# Changes to a minibinder against a Fur family zinc uptake regulator

The target is a Fur family zinc uptake transcriptional regulator from Pseudoteredinibacter. Its site is mostly helical, with prolines and tyrosines bordered by threonines and charged side chains.

Target sequence: MLSKMDAPAAHPDHDHQACIDAALNTARELCREKQQKLTKTREKVLRLIWDSHRPVGAYTIMDSLAEGEQKRIAPPTVYRALDFLLELGLIHRINSLNAYIGCQDPSHEHHCYFLICTSCNLAIEVDPGGFQGAVGKLQKNSGFDIRQQNMELSGMCQHCLETAGD

Starting binder, 87 residues: GEDEEDEEEEEDDLLLWDFLEWLLSKGIYDYDDREYLWEYFYRFMKRRGVDDRREIRRIFDRIYDIMREFFRRYGPEEFIRYLRRFR

Modelled complex:
Amino acid sequence: MLSKMDAPAAHPDHDHQACIDAALNTARELCREKQQKLTKTREKVLRLIWDSHRPVGAYTIMDSLAEGEQKRIAPPTVYRALDFLLELGLIHRINSLNAYIGCQDPSHEHHCYFLICTSCNLAIEVDPGGFQGAVGKLQKNSGFDIRQQNMELSGMCQHCLETAGD
Amino acid sequence: GEDEEDEEEEEDDLLLWDFLEWLLSKGIYDYDDREYLWEYFYRFMKRRGVDDRREIRRIFDRIYDIMREFFRRYGPEEFIRYLRRFR
Repeated sequence: MLSKMDAPAAHPDHDHQACIDAALNTARELCREKQQKLTKTREKVLRLIWDSHRPVGAYTIMDSLAEGEQKRIAPPTVYRALDFLLELGLIHRINSLNAYIGCQDPSHEHHCYFLICTSCNLAIEVDPGGFQGAVGKLQKNSGFDIRQQNMELSGMCQHCLETAGD
Repeated sequence: GEDEEDEEEEEDDLLLWDFLEWLLSKGIYDYDDREYLWEYFYRFMKRRGVDDRREIRRIFDRIYDIMREFFRRYGPEEFIRYLRRFR
């Protein structure tokens, strides 16, 4: 899986607006399919999250809304929009960063496995791969019905390793 | 029509925000006592031109529920800290 996440995704200027547009179109289609409403506020919040290739926190979203707004949007409204987007699988929360990223493929069930760069805060959603086998063994041995998996692995991305120079 | 229900929810959120900001301007930080807050909310709404006590109480009960759910999820300190950034 990681070998398929080559270069262009790491260059935000390369296709930034196209990524935002694609994410918004996917959100509109998913909301239509599930008979859910993508309100103007929900769309703005999703756009702000996709505007960066790094996880963005709720305060940053609120500050951005306050700067550009024709109409005031209260913090409870923002948090409710985040909950909506999370429930639909359109975004993920990175718990260790208390921040949010866009979901690259919301139409598929995810196990929420993330690689996080401690130097630049790049966050990558990854498939669980071989961890599925380990989780299966835990389920069998414990008798638990495991229904949710969330894993955050911290380290240094290839770009930051290369710039470290040593 | 189209967005009226969403706008009503956002209006409640704004009303809560304005009320909390007003409480901070009065130096009031105790949000656990429902009836204590009711007395302030009544005054707050009267100043905004809402005269019907029963209507004000229905709005207050809605606003208080929104506030309690938000504080349960994020804690009042984070919310108050954010409000202070906009003073």

At the start, binder helix 1 presents acidic side chains to target K37, T41, R72, T77 and R80. Helices 3 and 4 set aromatic rings against target Y59, M62, P75, P76 and Y79, and pair arginines with target D63 and D83. Nothing here is measured: every structure and every effect on binding is a model's prediction. Each design is made from the running best and compared with it.

## Design 1: R85→Y

With R85→Y in helix 4, predicted binding is improved. The arginine's salt bridge to target D63 gives way to a hydrogen bond, and the tyrosine also rests against target Y59. Adding packing while keeping a polar link may explain the gain. This design becomes the running best.

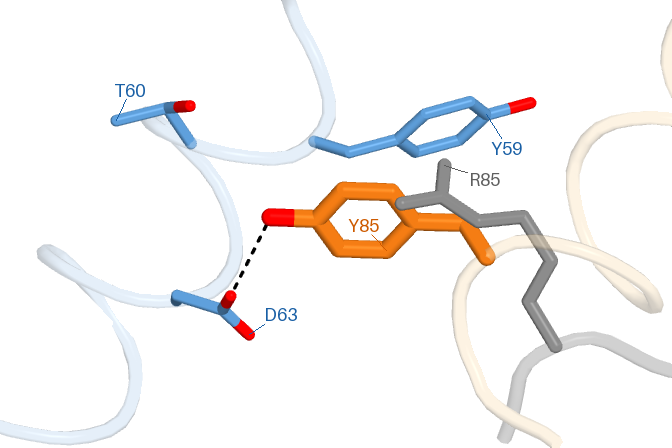
R85→Y near target Y59, T60 and D63, with the old binder overlaid on the new pose, the old side chain gray, the new one orange and target residues blue. These views use one predicted model apiece and draw its polar contacts as dashes; the text counts only contacts that most of the models share.

## Design 2: D3→I

D3→I leaves predicted binding essentially unchanged. In the running best, this helix 1 aspartate only grazes target K37 and K40, and isoleucine finds no lasting partner, so little seems to be at stake. The change is not kept.

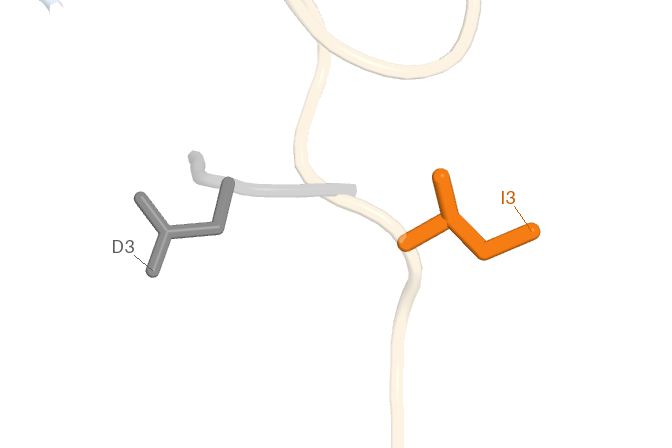
D3→I, with the old binder overlaid on the new pose and no target residue near enough to draw.

## Design 3: D13→F/R81→V

The calculation strongly disfavors D13→F/R81→V. Binder D13, in helix 1, lies against target P76, hydrogen-bonds to T77 and forms a salt bridge with R80, while binder R81, in helix 4, only brushes target Y59. The altered binder cannot be placed reliably, so its contacts are unknown. Losing the well-connected aspartate is the likelier cause, but neither change is tested alone.

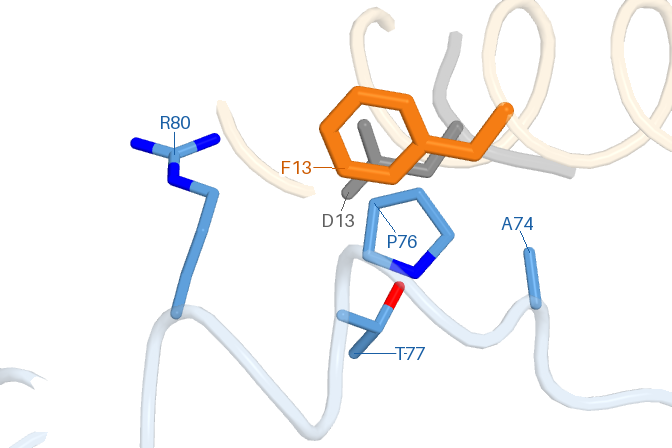
D13→F beside target A74, P76, T77 and R80.

## Design 4: F70→L

Predicted binding is reduced by F70→L. From helix 3, the phenylalanine spans target P75, P76 and Y79, whereas leucine reaches only P76. Binder F79 picks up contact with target Y79, but hydrogen bonds to target Y59 are lost. A broad aromatic face probably covers this cluster of rings better than a smaller, branched side chain.

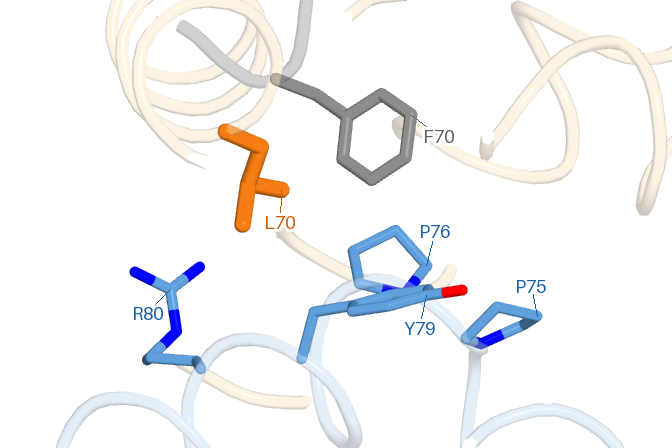
F70→L with target P75, P76, Y79 and R80.

## Design 5: W17→M

W17→M, in helix 1, is favored by the calculation. Tryptophan sits on target P75 and P76; methionine lies along the neighboring loop at R72, I73 and A74, and binder F79 takes up the prolines. The flexible side chain may suit the loop while leaving room for helix 4 to settle. The running best now carries W17→M/R85→Y.

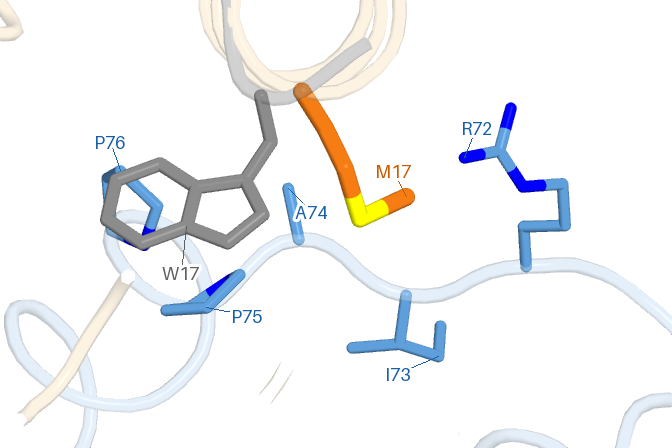
W17→M alongside target residues R72 through P76.

## Design 6: D3→S/Y82→D

With D3→S/Y82→D, predicted binding is reduced. Serine gives up the salt bridge that binder D3 makes to target K37 in the running best. In helix 4, Y82 covers target Y59, M62 and P75; aspartate hydrogen-bonds to Y59 and still touches P75, but misses M62. The lost charge pair, the smaller nonpolar surface or both could be responsible.

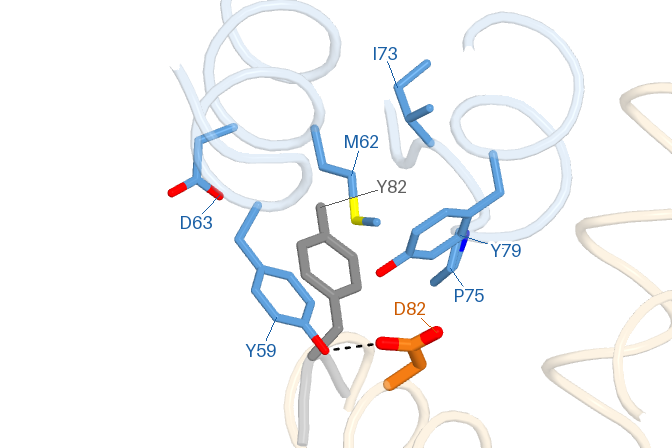
Y82→D among target Y59, M62, D63 and P75.

## Design 7: E78→F

E78→F is strongly disfavored by the calculation. This helix 4 glutamate hydrogen-bonds to target Y79 and, through its backbone, to target Y59. Phenylalanine still leans on Y79 but makes neither bond, which suggests that the position needs a polar group more than added bulk.

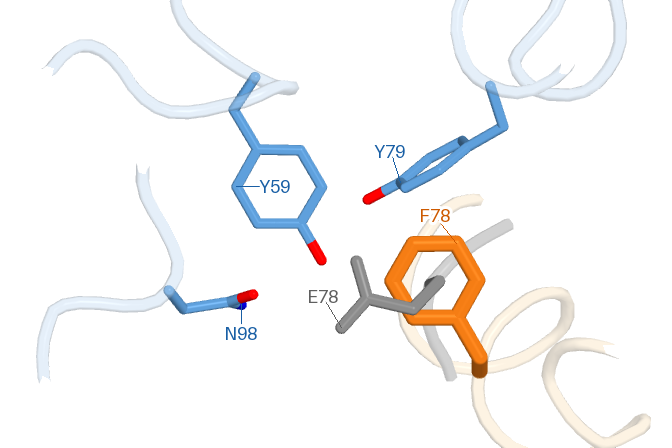
E78→F with target Y59, Y79 and N98.

## Design 8: D18→P

Predicted binding is sharply reduced by D18→P. The aspartate's salt bridge to target R72 disappears, and proline makes no lasting contact in its place. Lacking a backbone amide hydrogen, proline may also distort helix 1, so the cost cannot be assigned to charge alone.

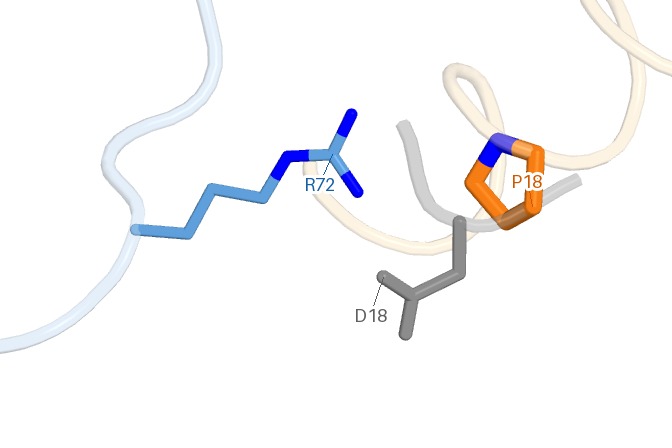
D18→P next to target R72.

## Design 9: L16→I/D18→Q

The calculation strongly disfavors L16→I/D18→Q, both in helix 1. Binder L16 only skims target P76, and isoleucine has no stable contact. Neutral glutamine loses the salt bridge to target R72, while binder L14 leaves target R72 and I73. Together with design 8, this points to a role for the acid at position 18, though isoleucine, a poorer helix former than leucine, may contribute.

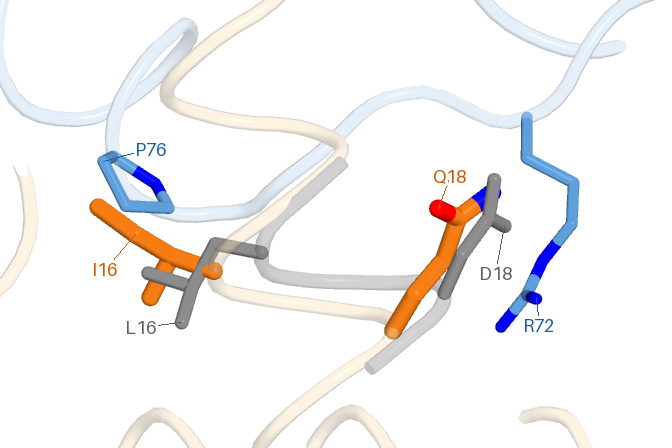
L16→I/D18→Q with target R72 and P76.

## Design 10: D6→E/Y85→R

With D6→E/Y85→R, predicted binding is improved. Binder D6, in helix 1, hardly reaches target K37 and T39, but the longer glutamate hydrogen-bonds to T39 and to both the side chain and backbone of T41. Binder Y85 no longer holds a steady contact in the running best, and restoring arginine recovers the salt bridge to target D63 along with packing against Y59.

Either change could supply the gain. The reversal of design 1 suggests that a side chain's worth depends on its surroundings. This design becomes the running best, carrying D6→E/W17→M relative to the start.

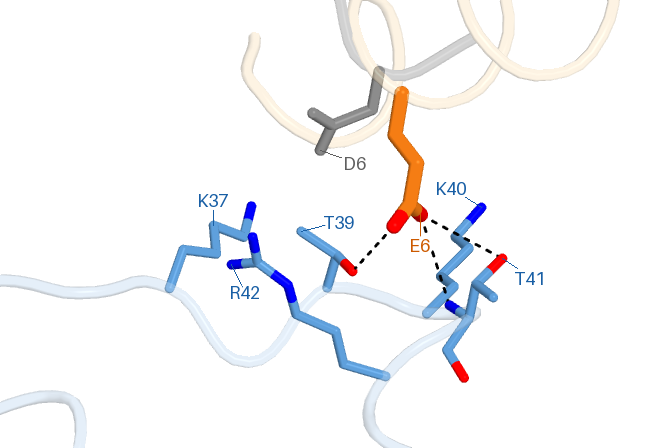
D6→E beside target K37, T39, K40, T41 and R42.

## Design 11: M17→I/Y74→V

M17→I/Y74→V greatly reduces predicted binding. Isoleucine touches target A74 and P75, giving up methionine's hold on R72 and I73. In helix 3, valine stays against target Y79 but cannot make the tyrosine's hydrogen bond to target D83. Both new residues branch close to the backbone, which may also suit helices less well; their separate effects are unknown.

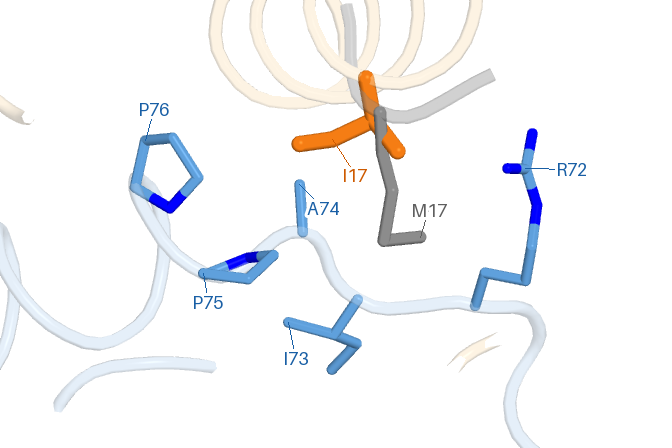
M17→I alongside target residues R72 through P76.

## Design 12: E9→H

E9→H is disfavored by the calculation. In the running best, this helix 1 glutamate lies against target R80 and forms a salt bridge with it. Histidine, usually uncharged at neutral pH, makes only glancing contact, so the missing charge pair is a plausible cause.

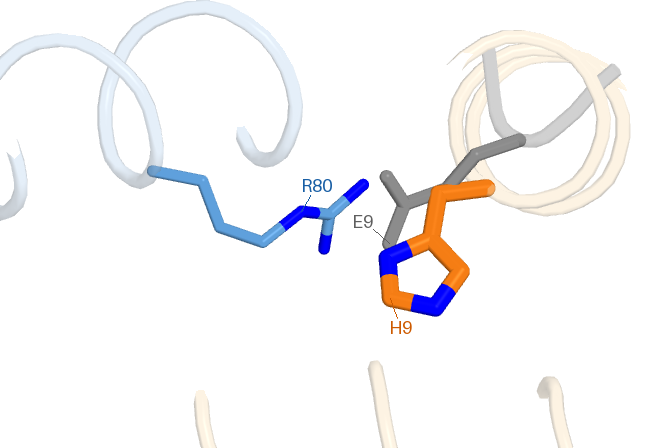
E9→H next to target R80.

## Design 13: E9→D/F86→W

With E9→D/F86→W, predicted binding is greatly reduced. Aspartate keeps the charge but scarcely reaches target R80. In helix 4, F86 only grazes target D63, whereas tryptophan lands on target R72, I73 and A74. Binder L14, M17 and E21 each lose a contact with that loop. The shorter acid, crowding by tryptophan or both may account for the result.

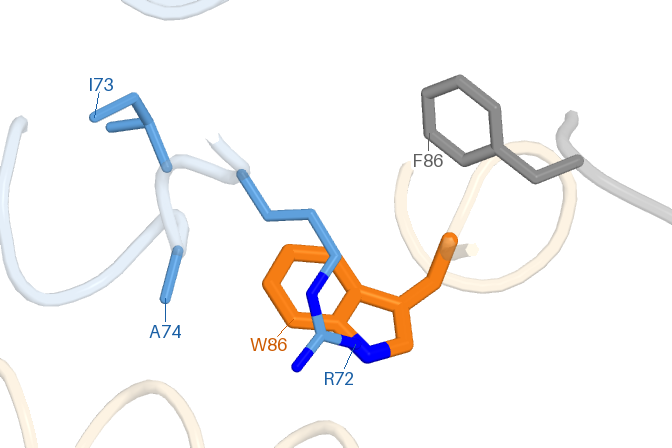
F86→W near target R72, I73 and A74, with the old binder overlaid on the new pose.

## Design 14: E78→Q

Predicted binding is about unchanged by E78→Q. Glutamine preserves the hydrogen bond to target Y79 and the backbone bond to target Y59. Set beside design 7, this suggests that hydrogen bonding matters more here than negative charge. The running best keeps its glutamate.

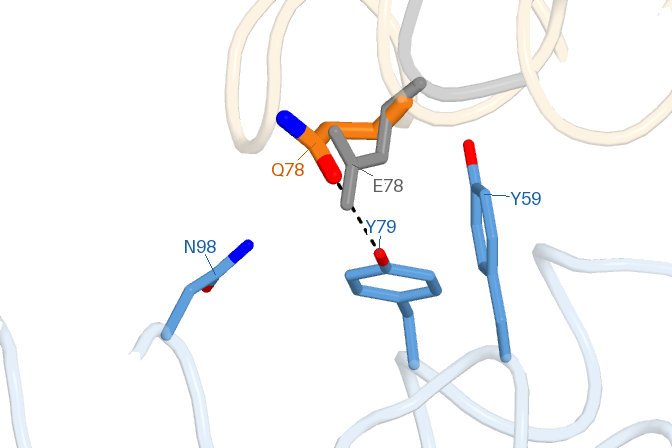
E78→Q with target Y59, Y79 and N98.

## Design 15: E78→Q/F79→T

The calculation strongly disfavors E78→Q/F79→T. Glutamine again keeps its hydrogen bonds. Binder F79, in helix 4, covers target P75 and P76, while threonine only brushes target Y59 and P75. Because E78→Q alone makes little difference, F79→T is the likely cause, presumably through lost packing on the prolines.

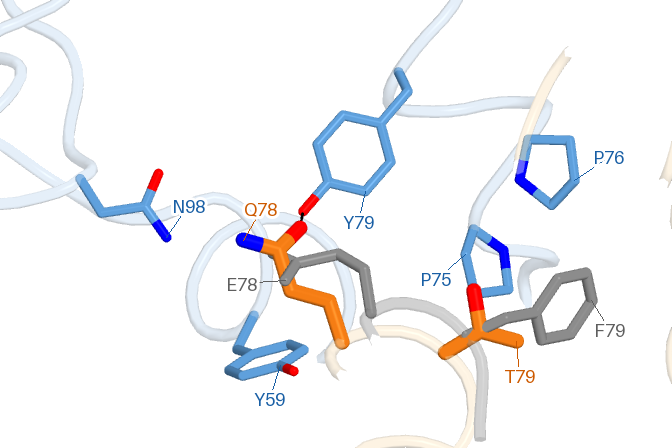
E78→Q/F79→T among target Y59, P75, P76 and Y79.

## Design 16: M17→W/Y82→E

M17→W/Y82→E sharply reduces predicted binding. Tryptophan returns to target P75 and abandons the loop that methionine follows. Glutamate hydrogen-bonds to target Y59 and Y79, but loses the tyrosine's contacts with target M62, P75 and D63. Designs 5 and 6 make a cost from either change plausible, and the new hydrogen bonds apparently do not compensate.

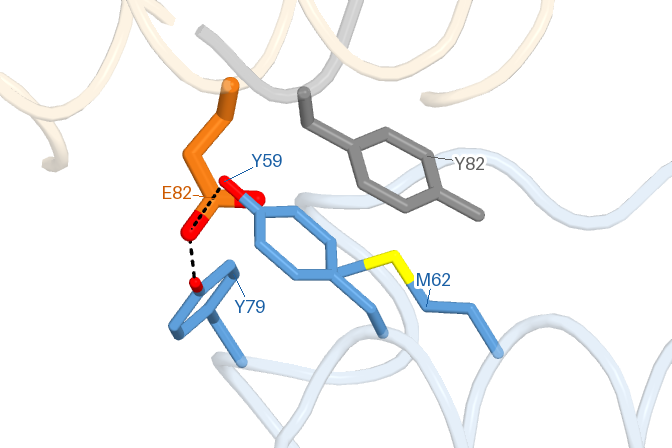
Y82→E near target Y59, M62 and Y79, with the old binder overlaid on the new pose.

## Design 17: Y82→V

Y82→V is strongly disfavored by the calculation. Valine touches target P75 and Y79, but loses the packing on target Y59 and M62 and the hydrogen bonds to Y59 and D63. This change isolates binder position 82, where being nonpolar is apparently not enough. Tyrosine's reach, ring and hydroxyl probably work together.

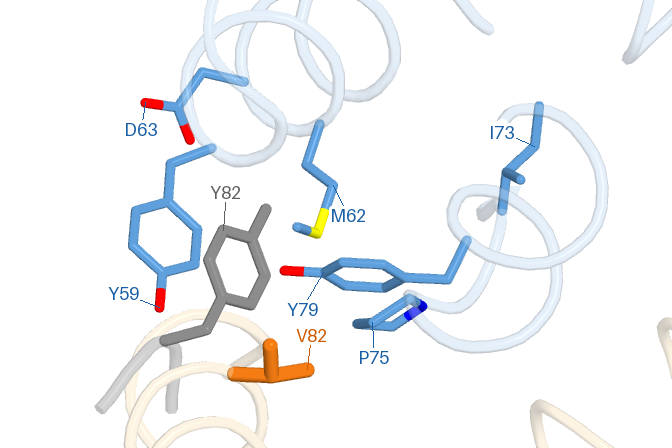
Y82→V among target Y59, M62, D63, P75 and Y79.

## Design 18: L14→V

L14→V leaves predicted binding roughly unchanged. The helix 1 leucine rests on target R72 and I73, while the shorter valine only skims R72 and A74. The contacts do not explain why this loss of packing is tolerated. The change is not kept.

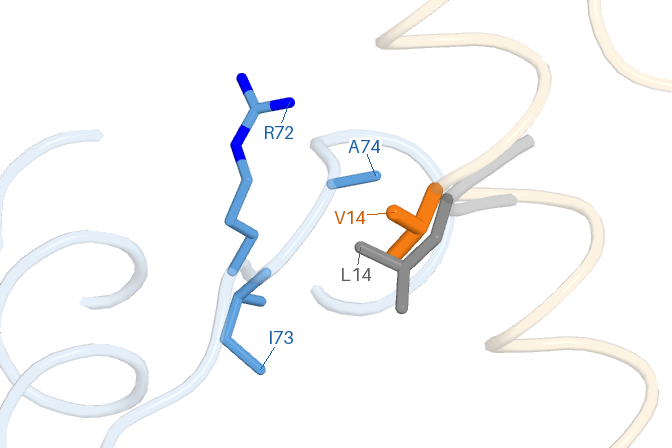
L14→V beside target R72, I73 and A74.

## The final design: D6→E/W17→M

The overall best is design 10, whose predicted binding is greatly improved over the start and whose interface is modelled with confidence. It carries D6→E/W17→M, with position 85 back at its original arginine.

Final sequence: GEDEEEEEEEEDDLLLMDFLEWLLSKGIYDYDDREYLWEYFYRFMKRRGVDDRREIRRIFDRIYDIMREFFRRYGPEEFIRYLRRFR

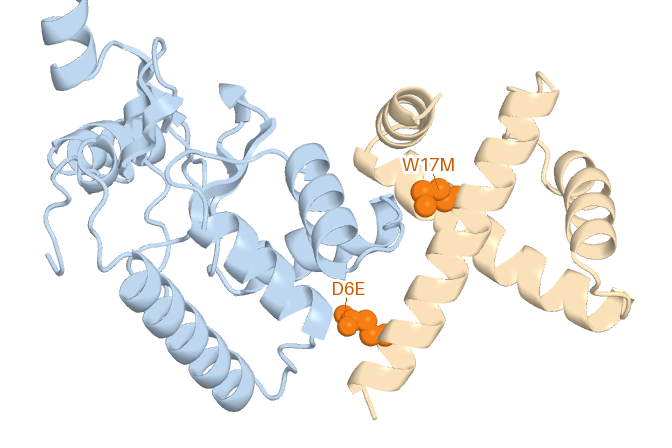
The whole final complex, with the target pale blue, the binder pale orange and the side chains changed by D6→E/W17→M as orange spheres.

## What this target wants from a binder

The predictions favor aromatic side chains at binder positions 70, 79 and 82, covering target P75, P76 and the nearby Y59, M62 and Y79. Every design that shrinks one of them is disfavored. Beside them, binder position 78 appears to need a hydrogen-bonding side chain, either glutamate or glutamine.

Along helix 1, the predictions favor acids that reach their partners: E6 for target T39 and T41, E9 for target R80, D13 for target T77 and R80, and D18 for target R72. The evidence for positions 6 and 13 comes only from paired changes. Methionine is favored over tryptophan at binder position 17, where it follows the target loop from R72 to A74. Binder Y74 and R85 engage target D83 and D63, though Y74 is never tested alone and the preference at 85 may depend on context. Isoleucine at position 3 and valine at 14 are tolerated where tried.

The predictions argue against proline within helix 1, removing or shortening the acids that face the target's arginines, and replacing the polar group at position 78 with a nonpolar ring. More tentatively, they also argue against bulk at position 86 that competes for a loop the binder already covers.